Engineer: The target is a thioredoxin-like [2Fe-2S] ferredoxin from Lactonifactor, possibly just one domain of it.

Target sequence: MKETKHEAEQQLEEILEYYSSLENRGEQNTIKEMLWELQEAYGSIPVWLSERAAKAAGVKLSFIRVLLRLSPSLKEIPYSHEILICTGERCHRKGSKDLLAILKKELQIGKNGVSKDGSMYLRTQNCLKHCRTAPNAVIDGEWYYGRSPEEILEVIRNL

Starting minibinder: GSDKKIDAIVEMFKDLLEKMKEAGIDDEAEIYDDFLEKLQNAPDDVDEEELMDALYKEYEKYLQ

Structure prediction before any mutation:
Amino acid sequence: MKETKHEAEQQLEEILEYYSSLENRGEQNTIKEMLWELQEAYGSIPVWLSERAAKAAGVKLSFIRVLLRLSPSLKEIPYSHEILICTGERCHRKGSKDLLAILKKELQIGKNGVSKDGSMYLRTQNCLKHCRTAPNAVIDGEWYYGRSPEEILEVIRNL
Amino acid sequence: GSDKKIDAIVEMFKDLLEKMKEAGIDDEAEIYDDFLEKLQNAPDDVDEEELMDALYKEYEKYLQ
């Protein structure tokens, strides 16, 4: 069977589906458990993932964000937009290094990974399990495989 | 924005908990759970600023 999805993408979908089906999905401890599992799968909790967690739990986004800020073990990414570029030597050979350089320039990314206007967070993660589809990008929770820098910039400009 | 209001709510509540700890009040866990329950159950039509003011007024007795 040919795998076309990043493992983290599949894990996030499975976690959200499981927790959304629970009778106690809106209880605080259940929500914290879901958030922990999402973080283990993705590495952090950006706003787009908090939105999906809120829908799964049947609670307001603002409640999720208060929980995150009160929970030091959870890594909130509070910027409006999150861009993840999967990296590694194999990914760099397939253009991830060039894509990163273009994005850093066009979005005016500072040393902390944040765009000049403060709205976008650009980060990298070493995700080498299926590098055949590189360059791999996640933009506000949508997964992109093998796209040109121009295609990625067009997506970002329409955010 | 809503980010700044969320930060203000969190900072107000952290300040409350620290002052209760300094005063030797051991209701911290109960107040934490009560705060989260009130926040979760707030009506959808309530303004976040009004919610913050109401929460602050309810808990300010612990700040005395």
């Amino acid at each position: 069977m040919k795998e076309t999805k990043h493992e983290a993408e599949q894990q996030l979908e499975e976690i959200l589906e499981y927790y959304s089906s629970l009778e106690n999905r809106g209880e605080q401890n259940t929500i914290k458990e879901m958030l922990w599992e999402l973080q283990e799968a993705y590495g952090s909790i950006p706003v787009w993932l908090s939105e999906r967690a809120a829908k799964a739990a049947g609670v307001k986004l603002s409640f999720i964000r208060v929980l995150l800020r009160l929970s030091p073990s959870l890594k909130e990414i509070p910027y409006s937009h999150e861009i993840l570029i999967c990296t590694g030597e194999r990914c760099h050979r397939k253009g991830s290094k060039d894509l990163l350089a273009i994005l850093k320039k066009e979005l005016q990314i500072g040393k902390n990974g944040v765009s000049k206007d403060g709205s976008m967070y650009l980060r990298t993660q070493n995700c080498l399990k299926h590098c055949r589809t590189a360059p791999n990008a996640v933009i506000d929770g949508e997964w992109y495989y093998g796209r040109s820098p121009e295609e990625i910039l067009e997506v970002i400009r329409n955010l | 924005g809503s980010d700044k209001k969320i930060d203000a709510i969190v900072e107000m509540f952290k300040d409350l908990l620290e002052k209760m700890k300094e005063a030797g009040i051991d209701d911290e866990a109960e107040i934490y759970d009560d705060f989260l329950e009130k926040l979760q159950n707030a009506p959808d039509d309530v303004d976040e600023e009004e919610l913050m003011d109401a929460l602050y007024k309810e808990y300010e007795k612990y700040l005395q």

Analyst: Every structure and outcome here is a computed prediction, with no measurement behind it.

Engineer: Would G1S+F13Y tighten or loosen the predicted grip on the target?

Analyst: Tighten it, by a lot. In the binder's first helix, F13 has no steady contact, whereas Y13 packs against target L70. Binder F35 also reaches L70 and binder L39 gains a backbone hydrogen bond to target K60, though binder V10 loses some packing. S1, like G1, makes no lasting contact. Tyrosine may suit an interface edge, covering leucine while its hydroxyl faces water, but neither substitution is isolated. This mutant becomes the parent sequence.

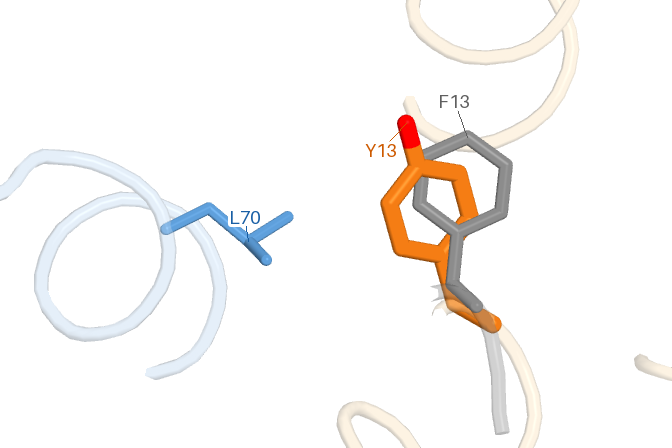
F13Y beside target L70, with the old side chain gray, the new one orange and target residues blue. The close-ups each come from a single predicted structure, whose polar contacts are dashed; a bond that most other predictions lack is treated as absent in the text.

Engineer: Is V10W+K14I+D44W predicted to strengthen or weaken binding?

Analyst: To weaken it greatly, leaving no reliable bound structure. In the parent sequence, V10 rests on target V66, while K14 and the loop residue D44 only graze target L70 and K60. Tryptophan may be too large for valine's place between the helices.

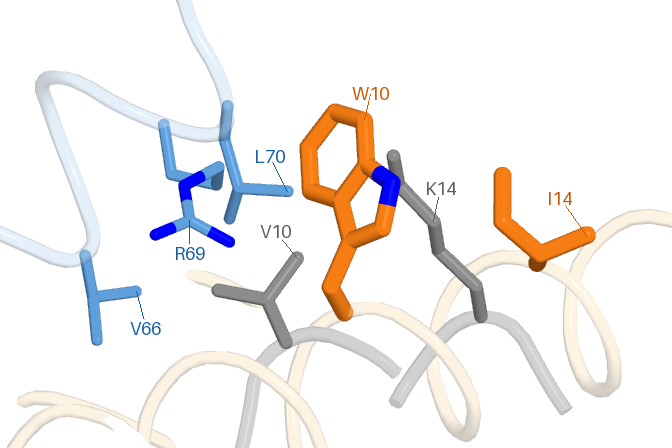
V10W and K14I with target V66, R69 and L70.

Engineer: Does I9L+L36N+Q40M impair predicted binding?

Analyst: Yes, severely, and the binder's placement becomes uncertain. I9 only brushes target V66, but in the second helix L36 packs against target Q28 and F63, and Q40 touches F63 and hydrogen-bonds to the target's G26 backbone. Asparagine offers less nonpolar surface, and methionine is a poor replacement for that bond; either could matter.

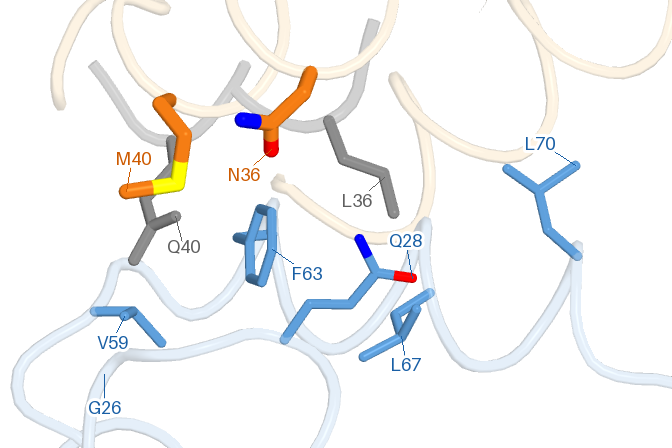
L36N and Q40M overlaid on the parent's pose, near target G26, Q28 and F63.

Engineer: Does I6F make this a weaker binder in the predictions?

Analyst: Yes, much weaker, with no convincing docked arrangement. Binder I6 nestles among S62, R65, V66 and R69 on a target helix. Phenylalanine is also hydrophobic, so the likely problem is shape: a broad, rigid ring where a compact, branched side chain fits.

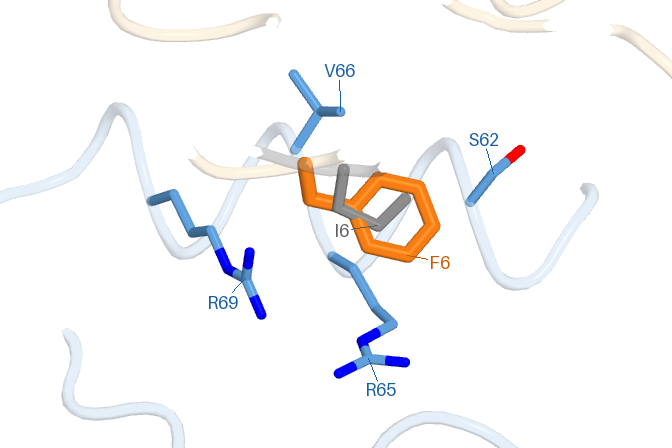
I6F with target S62, R65, V66 and R69.

Engineer: Would S1Q+D3Q+L39N tighten or loosen the modelled grip?

Analyst: Loosen it sharply; no dependable complex emerges. S1 has no steady partner, but D3 forms salt bridges with target R65 and R69, and L39 lies against target F63 and V66. The mutant removes that charge and puts a polar amide on a greasy patch, so the cause is ambiguous.

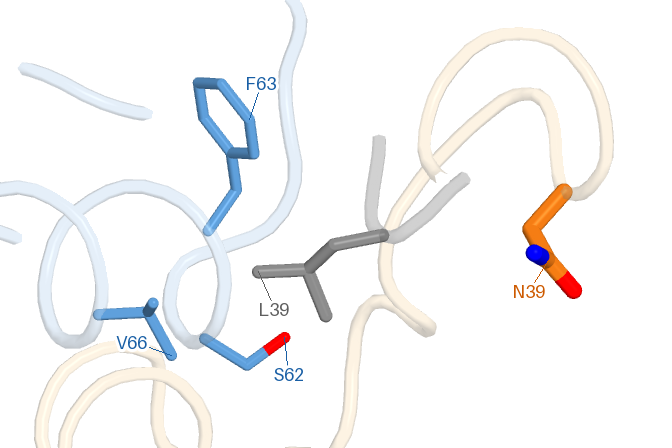
L39N overlaid on the parent's pose, near target S62, F63 and V66.

Engineer: Is Y32R+L39Y+Q40K predicted to strengthen or weaken binding?

Analyst: To weaken it greatly, with no trustworthy pose. All three lie in the binder's second helix. Y32 packs on target L70 and hydrogen-bonds to target K32, which might repel an arginine. Tyrosine at 39 could crowd target F63 and V66. The effect of replacing Q40 can't be separated out.

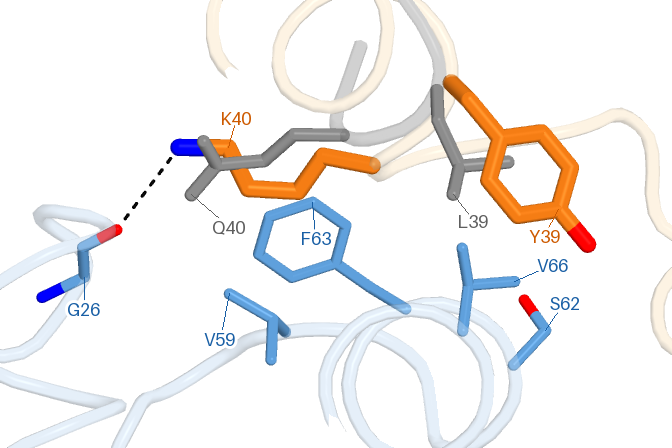
Q40K and L39Y with target G26, V59, F63 and V66.

Engineer: Does D3V+Y13W+Y32N impair predicted binding?

Analyst: Yes, badly. V3 gives up the salt bridges and only skims target R65. W13 still covers target L70, but N32 hardly reaches it and loses the bond to target K32. Binder I6 and F35 also slip off target V66. Binder D44 gains a salt bridge to target K60, apparently too little to offset the thinner packing.

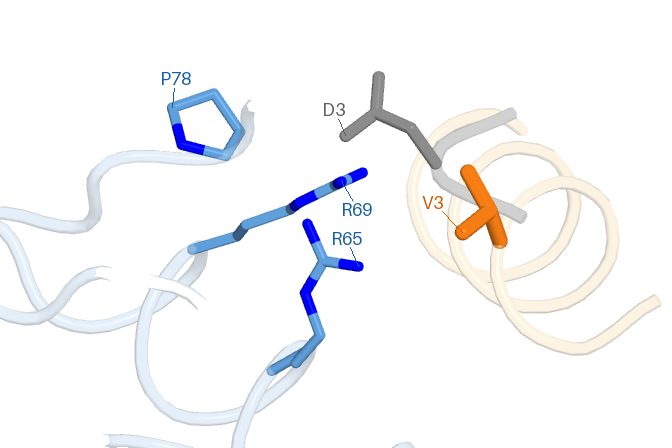
D3V with target R65, R69 and P78.

Engineer: Does I6Q+F35L+Q40L make this a weaker binder in the predictions?

Analyst: Yes, far weaker, and its position is unresolved. Glutamine makes the snug site at 6 polar, leucine shrinks the ring that spans target V66 and L70, and L40 has no side-chain donor for the target's G26 backbone. Any of these could contribute.

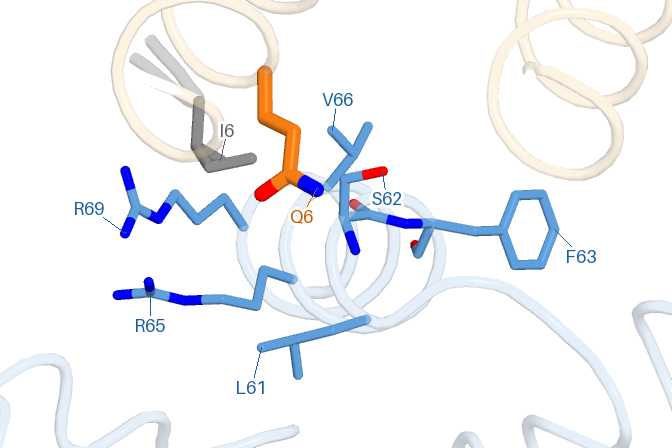
I6Q overlaid on the parent's pose, near target S62, R65, V66 and R69.

Engineer: Would D7E+I9F tighten or loosen the predicted grip?

Analyst: Loosen it considerably. F9 packs on target V66, which I9 only brushes, but E7 loses D7's salt bridge to target R69, and binder D3 loses its backbone bond to that arginine. Glutamate keeps the charge, so its extra length, or a shift caused by the ring, may spoil the geometry.

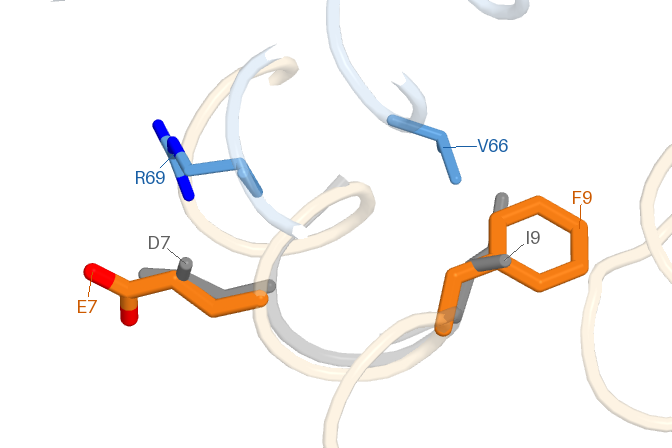
D7E and I9F with target V66 and R69.

Engineer: Is I6R+V10I+Y32L predicted to strengthen or weaken binding?

Analyst: To weaken it greatly, without a credible bound structure. Arginine at 6 would sit beside the target's R65 and R69, inviting repulsion. I10 adds bulk against target V66, and L32 lacks the hydroxyl to bond with target K32.

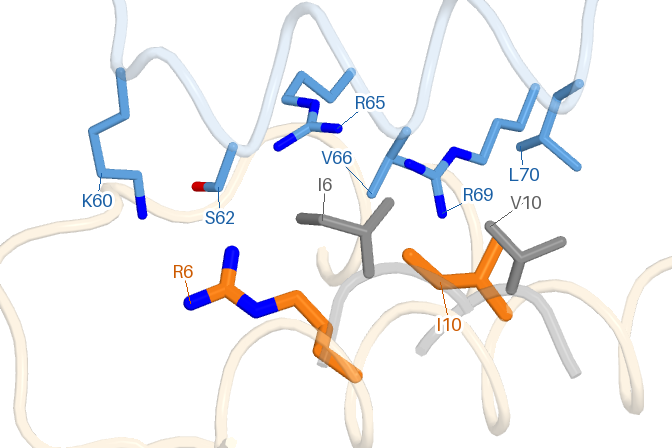
I6R and V10I overlaid on the parent's pose, near target R65, V66 and R69.

Engineer: Does I9L+Y32I+Q40K impair predicted binding?

Analyst: Yes, heavily. L9 grazes target V66 as I9 does. K40 keeps the bond to target G26 and packs on target V59 as well as F63, while binder D33 and E37 gain bonds to target Q28. But I32 loses touch with target K32 and L70, which makes the missing tyrosine the likeliest cause.

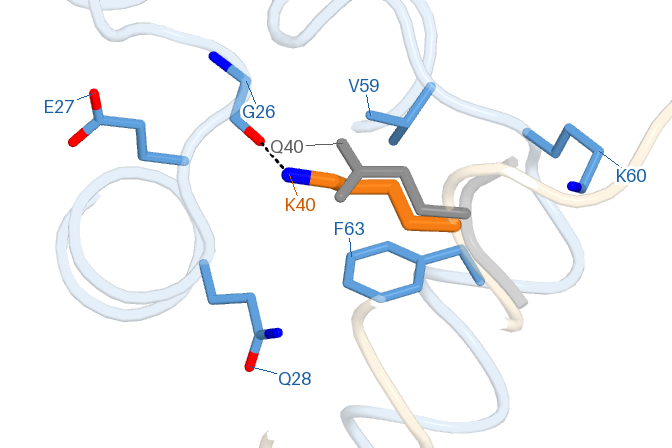
Q40K with target G26, Q28, V59 and F63.

Engineer: Does V10T+L36K+L39Y make this a weaker binder in the predictions?

Analyst: Yes, much weaker, with no settled docking. The original residues all lie against target V66 or F63. Adding a hydroxyl, a charge and a bulky ring there plausibly disrupts a close nonpolar fit.

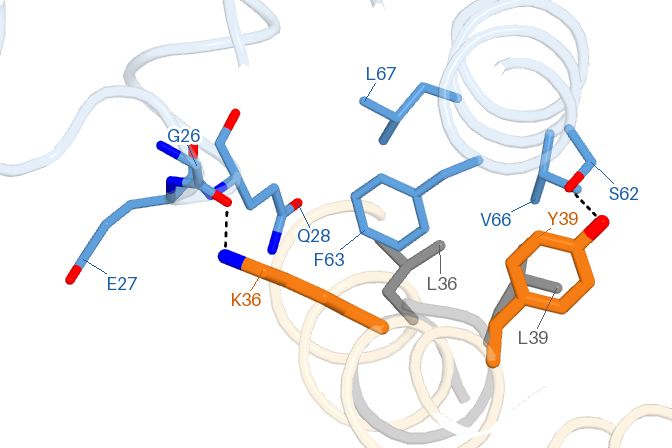
L36K and L39Y with target Q28, F63 and V66.

Engineer: Would L16A+L39A tighten or loosen the modelled grip?

Analyst: Loosen it drastically, leaving the pose in doubt. Alanine at 39 would leave a gap over target F63 and V66. L16 has no steady target contact, though trimming it could disturb the binder's own fold.

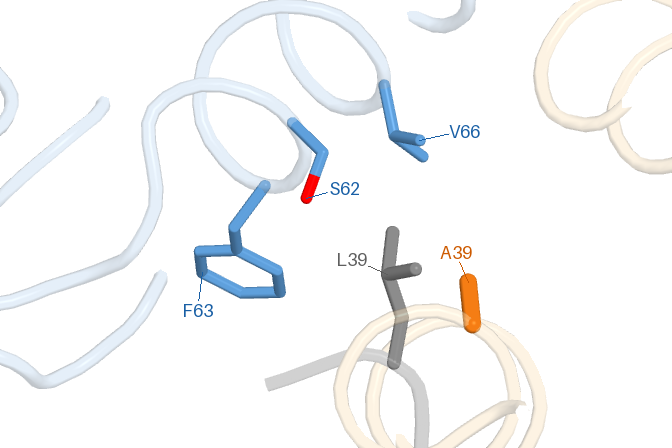
L39A with target S62, F63 and V66.

Engineer: Is D3N predicted to strengthen or weaken binding?

Analyst: To strengthen it clearly. Near the start of the first helix, D3's salt bridges to target R65 and R69 give way to hydrogen bonds from N3 to R65 and the target's P78 backbone. Unlike aspartate, asparagine can donate to a backbone carbonyl, and its short reach may suit the spot. Binder S1, V10 and D44 also gain contacts with target R65, R69 and K60, respectively. This is the new parent sequence.

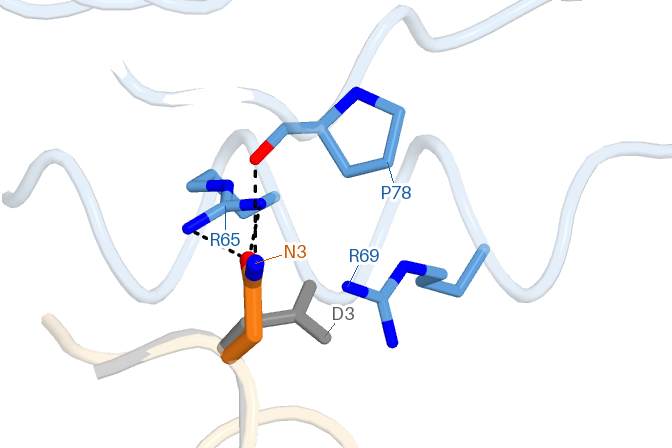
D3N with target R65, R69 and P78.

Engineer: Does K5Y+Q40K+E48P impair predicted binding?

Analyst: No, it plainly improves it. Y5 just brushes target S62, where K5 has no contact, and position 48, in the third helix, stays off the target. K40 keeps Q40's bond to target G26 and its packing on target V59 and F63. Binder D33 gains a backbone bond to target Q28, and binder L39 packs on target K60. These small changes don't single out a cause, but lysine is evidently tolerated at 40. All three carry forward into the parent sequence.

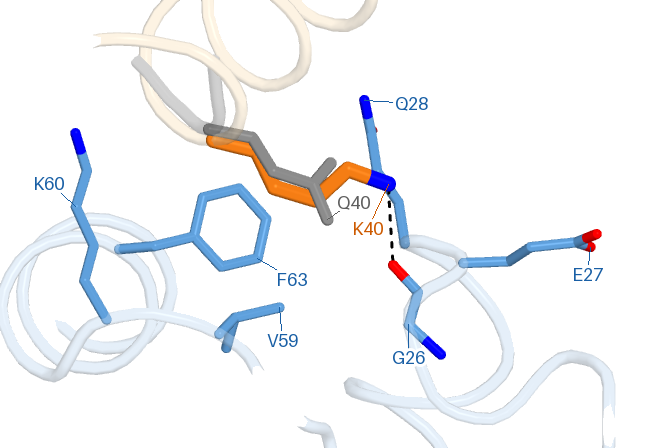
Q40K with target G26, Q28, V59, K60 and F63.

Engineer: Does L36F+L39I make this a weaker binder in the predictions?

Analyst: Yes, far weaker, with no reliable pose. Both leucines press on target F63, with L39 also reaching target K60 and V66. The replacements remain hydrophobic, so the added ring or the branch nearer the backbone probably fits poorly.

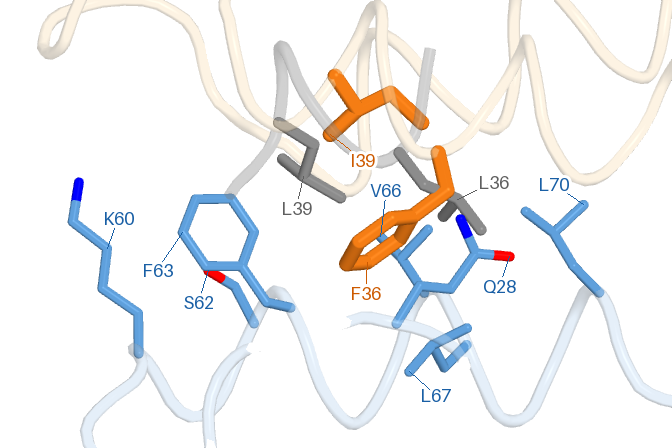
L36F and L39I with target Q28, K60, F63 and V66.

Engineer: Would I9W+L39R tighten or loosen the predicted grip?

Analyst: Loosen it greatly, and placement is again uncertain. I9 now packs on target V66, where tryptophan may be too bulky. Arginine at 39 would bring positive charge onto the nonpolar patch beside target K60.

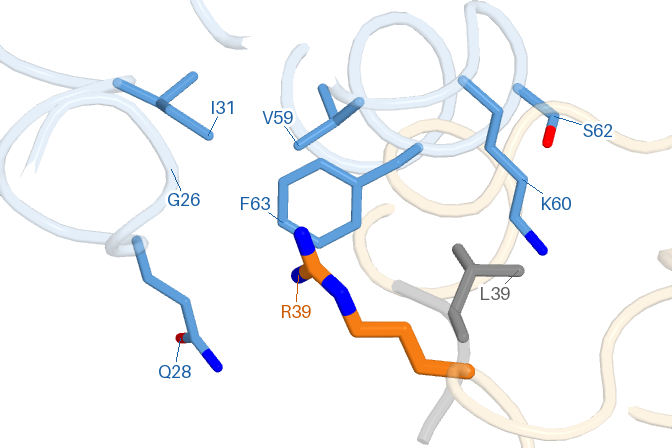
L39R overlaid on the parent's pose, near target V59, K60 and F63.

Engineer: Is A42T predicted to strengthen or weaken binding?

Analyst: Neither; predicted binding stays about the same. This loop residue bonds to target K60 through the backbone, which threonine preserves. Binder D44 gains a salt bridge to K60 and a hydrogen bond to target S62, while binder P43 loses its backbone bond to K60, perhaps an even trade. The parent sequence keeps alanine.

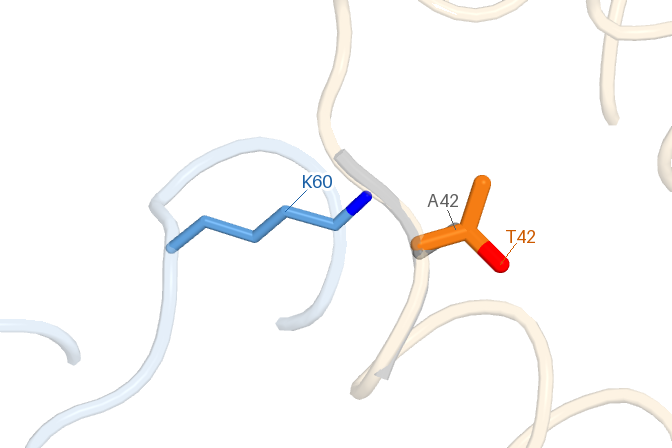
A42T with target K60.

Engineer: Does Y5P+I6L+A42V impair predicted binding?

Analyst: Yes, severely, with no convincing complex. Y5 hardly touches the target, but proline could distort the first helix. Leucine reshapes the side chain held among target S62, R65, V66 and R69. Valine could in principle keep A42's backbone bond, making it a less obvious suspect.

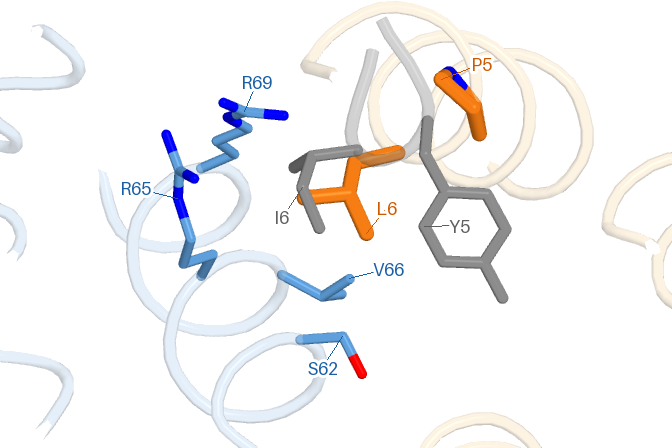
I6L and Y5P with target S62, R65, V66 and R69.

Engineer: Which design comes out best overall?

Analyst: The one carrying G1S+D3N+K5Y+F13Y+Q40K+E48P. It is predicted to bind far better than the starting design, and its modelled interface is confident.

Final sequence: SSNKYIDAIVEMYKDLLEKMKEAGIDDEAEIYDDFLEKLKNAPDDVDPEELMDALYKEYEKYLQ

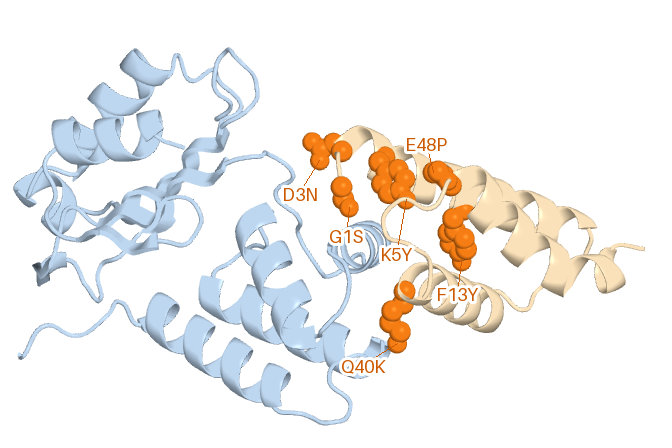
The final complex, with the target pale blue, the binder pale orange and side chains that differ from the start as orange spheres.

Engineer: What does this target want from a binder?

Analyst: The predictions favor closely fitted nonpolar side chains along the target helix bearing F63, V66 and L70. On the binder, that means I6, I9 and V10 against V66, leucines at 36 and 39 against F63, and aromatics at 13, 32 and 35 around L70.

Around that core, they favor short polar residues: binder N3 for target R65 and the P78 backbone, and binder D7 for target R69. Position 40 suits a long hydrogen-bond donor, lysine or glutamine, reaching the target's G26 backbone. Binder D33 and E37 bond to target Q28, and the backbone at 39, 42 and 43 holds target K60.

They disfavor extra bulk, charge or polarity in the core, and even reshaped hydrophobic side chains there. Every mutant altering binder I6, Y32, L36 or L39 has much weaker predicted binding, although among those substitutions only I6F is tested alone.